Antibody design against a pyridoxamine 5'-phosphate oxidase N-terminal domain-containing protein

This Actinomycetes protein offers a site where arginine, lysine and acidic side chains surround a small loop with exposed backbone. An antibody Fv has to replace the water around these groups with partners of suitable charge and reach. All structures and effects here come from computational prediction, and real binding may differ.

Target: MKDWNDAARLFSTTAVAHLATLQPDGAPQVVPLWIDRHGDDALVLFSGAGSRKDRNITRDARVALSITAPDDPYVMAAVRGTVVERVEGEAGMALIDGLSQKYAGKPYGVREGLVAFIIRPTSWWSHDYGDAG

Starting Fv: VH: EVQLQESGPSLVKPSQTLSLTCSVTGDSVTSDYWSWIRKFPGNKLEYMGYISYSGSTLYHPSLKSRISITRDTSKNQYYLQLNSVTTEDTATYYCARDLLDYWGQGTSVTVSS VL: DIVLTQSPATLSVTPGDSVSLSCRASQSVGDELHWYQQKSHESPRLLIKYADELESGIPSRFSGSGSGTDFTLSINSVETEDFGMYFCQQNDEGQYTFGGGTKLEIK

H: and L: mark heavy and light chain residues, numbered sequentially along each chain, and target residues have no prefix. Each round modifies the reference, the best design so far, and is compared with it.

Round 1 changes L:Gly30 to Asp in CDR-L1 and is predicted to be neutral. Neither residue makes steady contact with the target, so the new charge apparently has no partner. Gly stays.

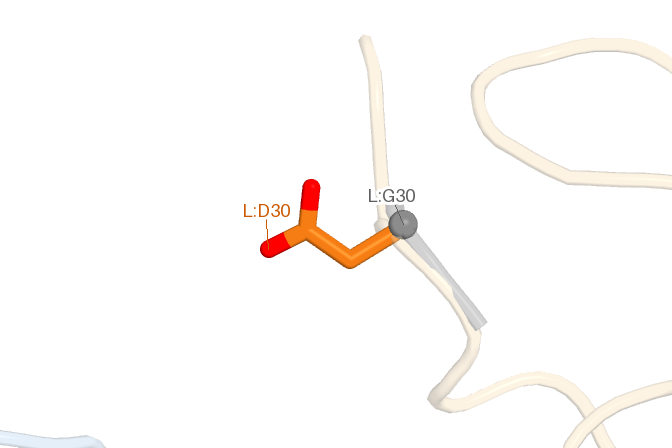
L:Gly30 to Asp, old residue gray and new orange, with no target residue (blue in these close-ups) near enough to be drawn. Here and below, any dashes link polar atoms that lie close in one sampled model; the discussion ignores those that don't recur across predictions.

Round 2 changes L:Glu93 to Phe in CDR-L3, and computed binding holds level. Glu hydrogen-bonds to Tyr108 and packs against it, while Phe only grazes Tyr108, Val110 and Leu114. H:Tyr53 also loses its packing against Arg86. These losses carry no evident cost, but the change is not kept.

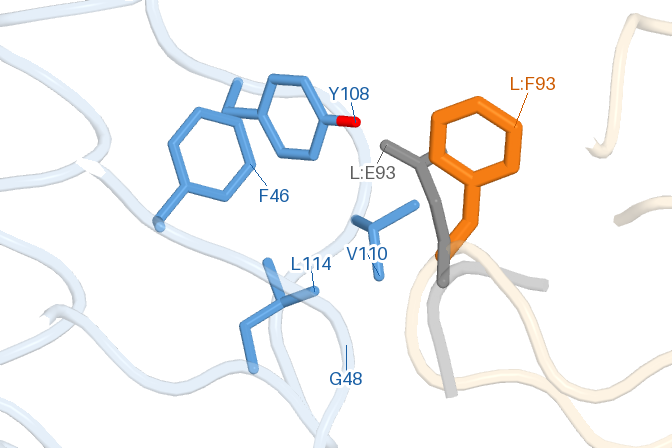
L:Glu93 to Phe, with Tyr108, Val110 and Leu114.

In round 3, H:Ser56 to Asn in CDR-H2 is predicted to be neutral. Asn preserves the hydrogen bond to Glu88 and adds packing there, perhaps offset by H:Tyr33 losing its bond to the Gly50 backbone. Ser stays.

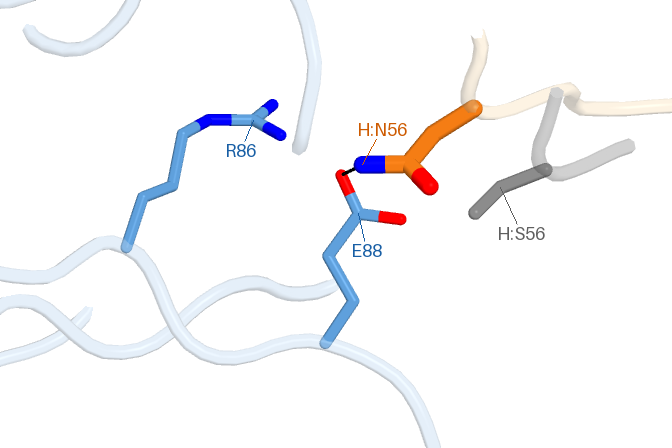
H:Ser56 to Asn, with Arg86 and Glu88.

With L:Tyr50 to Arg in CDR-L2, round 4 is predicted to bind more weakly. The tyrosine lies against Arg52, whereas the arginine forms a salt bridge with Asp25 in a different binding pose. Replacing a ring with a positive charge beside Arg52 plausibly disfavors the original arrangement. The change is dropped.

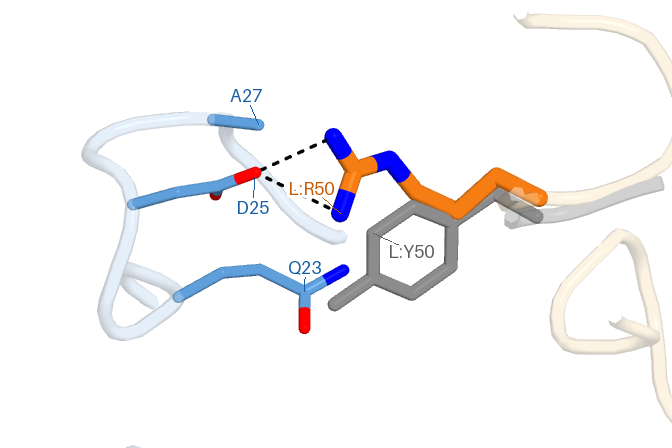
L:Tyr50 to Arg, with the old binder laid onto the new pose near Gln23, Asp25 and Ala27.

Round 5 combines H:Ser52 to Arg, L:Asp31 to Pro and L:Tyr96 to His, and computed binding goes down sharply. H:Arg52 pairs with Glu88, which the serine only brushes, but brings a like charge close to Arg86. Proline gives up the salt bridge to target Arg52, and histidine loses the hydrogen bond to the Ala49 backbone. H:Tyr33 and H:Tyr53 also lose contacts with Arg86, and H:Ser54 with Glu88. The damage cannot be assigned to one change, and none is kept.

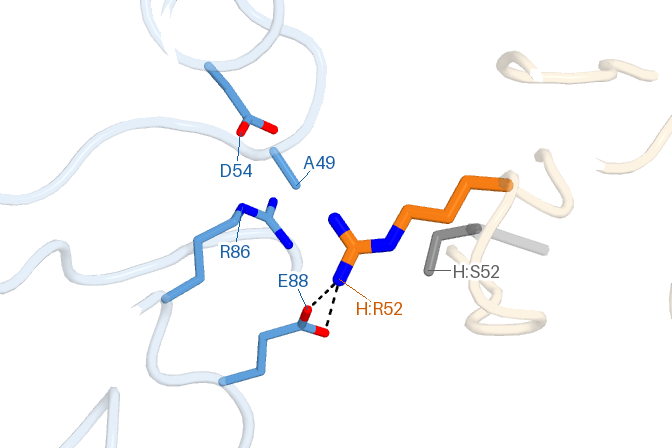
H:Ser52 to Arg, with Ala49, Asp54, Arg86 and Glu88.

Round 6 changes L:Tyr50 to Ala and is predicted to bind much more weakly. The model cannot place this variant reliably, so its contacts are unknown. Together with round 4, this suggests that the ring against Arg52 helps seat the Fv. Tyr stays.

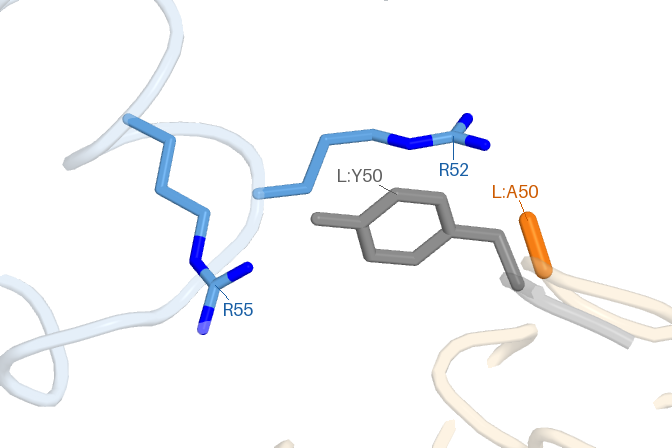
L:Tyr50 to Ala, with the variant laid onto the earlier design's pose beside Arg52 and Arg55.

Round 7 brings together H:Ser54 to Asn, L:Glu32 to Asp and L:Asp92 to Tyr, and is predicted to bind more tightly. H:Asn54 retains the hydrogen bond to Glu88, and L:Asp32 still packs against Ser51 and bonds to the Arg52 backbone. L:Tyr92 lightly touches Gly48, Ser51 and Lys53, where Asp has no steady contact. Gly113 gains packing from H:Leu58 and a backbone hydrogen bond with L:Gly94, while H:Tyr33 loses packing against Ala49 and H:Tyr53 against Arg86. The fit near Gly113 may help, but no single change can be credited. All three enter the reference.

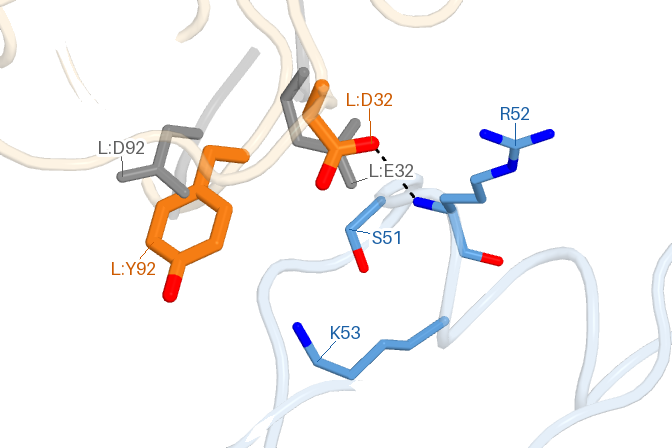
L:Glu32 to Asp and L:Asp92 to Tyr, with Ser51, Arg52 and Lys53.

In round 8, L:Asn91 to Ser in CDR-L3 is predicted to be strongly deleterious. Asn hydrogen-bonds to the Gly50 backbone, but the shorter Ser merely skims Arg52. The pose shifts, with H:Tyr33 leaving Gly50 for Thr58 and H:Asp32 trading Arg55 for Arg59. The amide probably holds the Fv in register on the loop, and it stays.

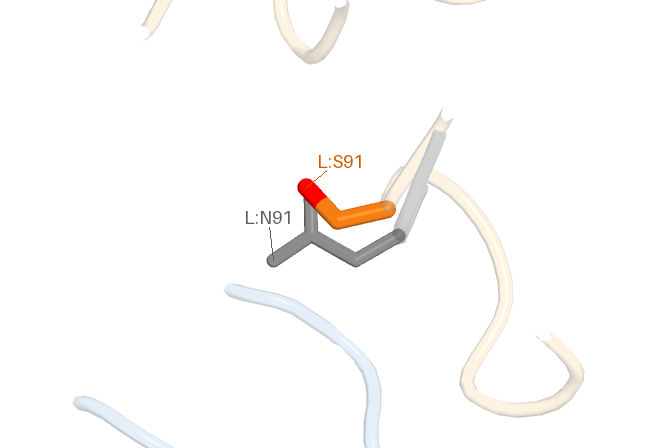
L:Asn91 to Ser, with the old binder laid onto the new pose and no target residue near enough to be drawn.

Round 9 applies L:Glu93 to Phe to the updated reference, and computed binding goes down. Phe packs against Phe46 and Leu114 in place of the bond to Tyr108. The Gly113 contacts from round 7 disappear, as does L:Asp32 packing against Ser51. The ring may now disturb a fit that is absent in round 2. Glu stays.

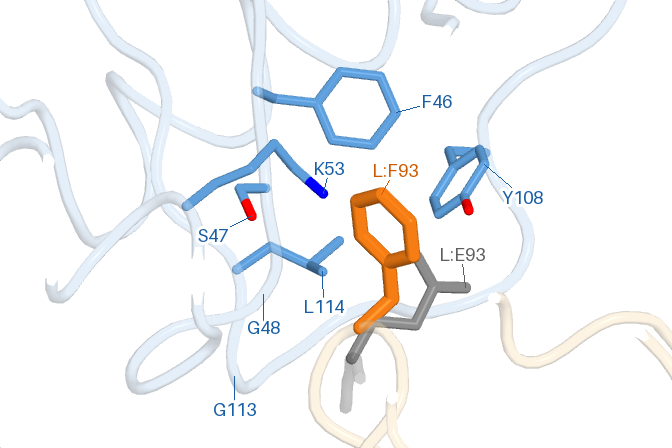
L:Glu93 to Phe, with Phe46, Tyr108, Gly113 and Leu114.

Round 10, H:Tyr50 to Arg in CDR-H2, is predicted to be deleterious. Tyr scarcely meets Ala49, and Arg gains a hydrogen bond to its backbone, so the contacts do not explain the result. Burying a charge may cost more than the bond returns. The change is dropped.

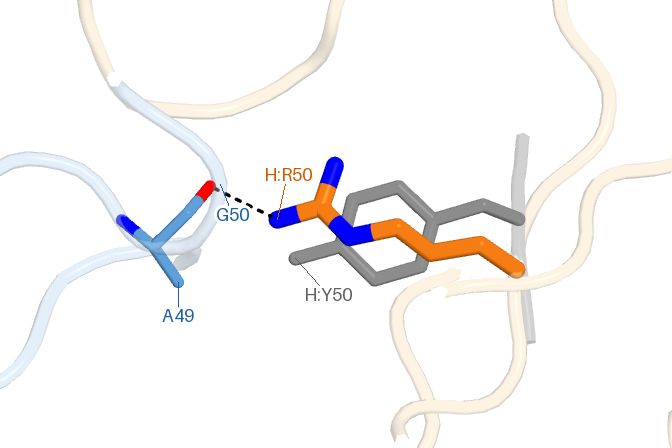
H:Tyr50 to Arg, with Ala49 and Gly50.

Round 11 returns to L:Gly30 to Asp, and computed binding goes up. Where Gly has no steady contact, Asp now packs against Val31 and forms a salt bridge with Lys53, although L:Gly94 loses its bond to Gly113. The round 7 changes presumably bring Lys53 within reach. L:Asp30 joins the reference.

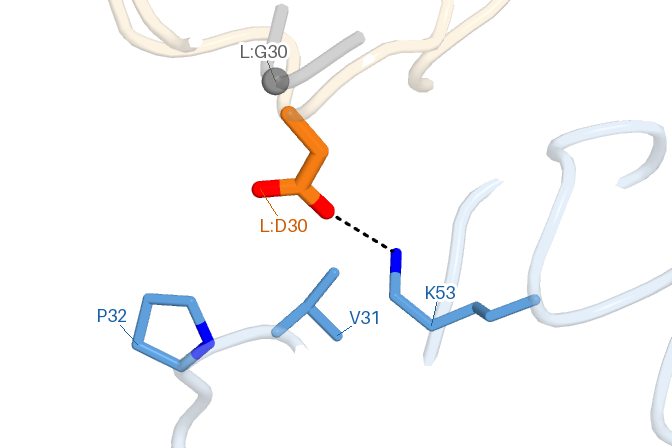
L:Gly30 to Asp, with Val31, Pro32 and Lys53.

Round 12 changes L:Gln95 to Pro in CDR-L3 and is predicted to be beneficial. Neither residue steadily touches the target, but nearby L:Glu93 gains packing against Val110. Proline restricts the backbone and may hold the loop in a useful shape. It is carried forward.

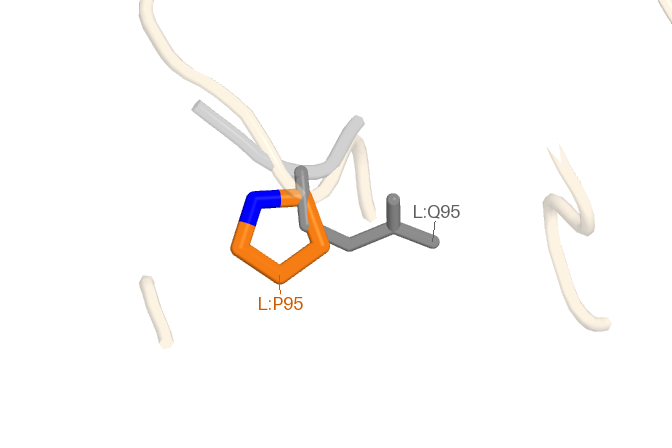
L:Gln95 to Pro, with no target residue near enough to be drawn.

With L:Asp30 to Glu, round 13 is predicted to bind more weakly. Glu keeps both the Val31 packing and the Lys53 salt bridge, so local contacts offer no explanation. Across the interface, H:Tyr33 loses its hydrogen bond to Asp54, possibly because the longer side chain nudges the Fv. Asp stays.

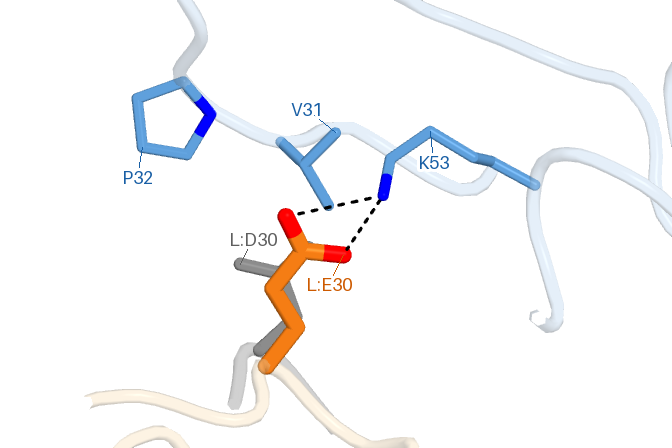
L:Asp30 to Glu, with Val31, Pro32 and Lys53.

Round 14 changes H:Asn54 to Gly in CDR-H2, and computed binding falls steeply. The hydrogen bond to Glu88 goes, along with the H:Tyr33 bond to Gly50, the L:Asp31 salt bridge to Arg52 and H:Lys64 packing against Glu112. New contacts from H:Tyr33 to Ala49 and L:Tyr50 to Arg55 do not make up for this. Glycine likely removes an anchor and loosens the loop, so Asn stays.

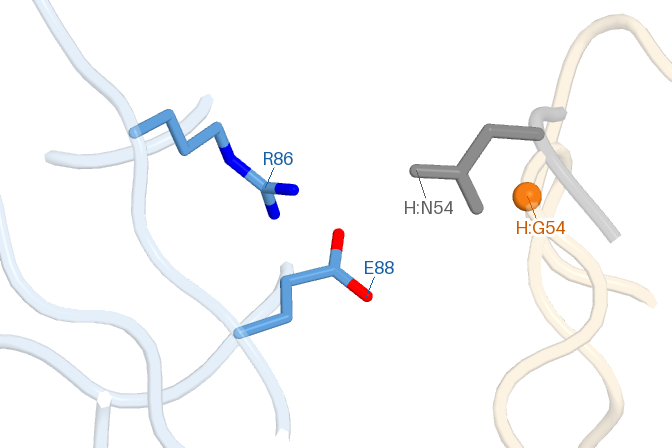
H:Asn54 to Gly, with Arg86 and Glu88.

The best design is the one from round 12, carrying H:Asn54, L:Asp30, L:Asp32, L:Tyr92 and L:Pro95. Its interface is modelled with confidence, and it is predicted to bind much more tightly than the starting Fv.

Final Fv: VH: EVQLQESGPSLVKPSQTLSLTCSVTGDSVTSDYWSWIRKFPGNKLEYMGYISYNGSTLYHPSLKSRISITRDTSKNQYYLQLNSVTTEDTATYYCARDLLDYWGQGTSVTVSS VL: DIVLTQSPATLSVTPGDSVSLSCRASQSVDDDLHWYQQKSHESPRLLIKYADELESGIPSRFSGSGSGTDFTLSINSVETEDFGMYFCQQNYEGPYTFGGGTKLEIK

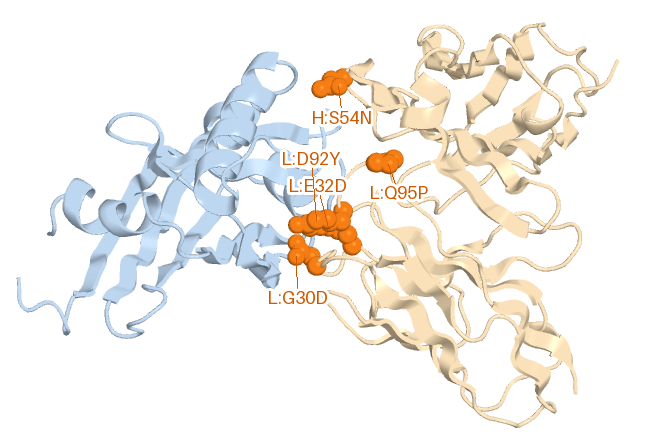
The final complex, target pale blue and binder pale orange, with side chains that differ from the start as orange spheres.

The predictions favor acidic side chains facing the target's basic helix: L:Asp31 and L:Glu53 at Arg52, H:Asp32 and H:Asp98 at Arg55, and the short L:Asp30 at Lys53, once its neighbors allow the contact. Arg52 also wants the aromatic ring of L:Tyr50. The backbone of Ala49 and Gly50 takes hydrogen bonds from L:Tyr96, L:Asn91 and H:Tyr33, which also bonds to Asp54 and Arg86. Glu88 suits small polar donors at H:54 and H:56, and Glu112 pairs with H:Lys64. Glu at L:93 serves Tyr108, with proline at L:95 apparently supporting that loop.

The predictions disfavor shrinking L:Tyr50, L:Asn91 or H:Asn54, placing arginine at position 50 of either chain, lengthening L:Asp30, and putting Phe at L:93 once the round 7 changes are in place. A new contact is no guarantee of a predicted gain, particularly when established ones are lost elsewhere.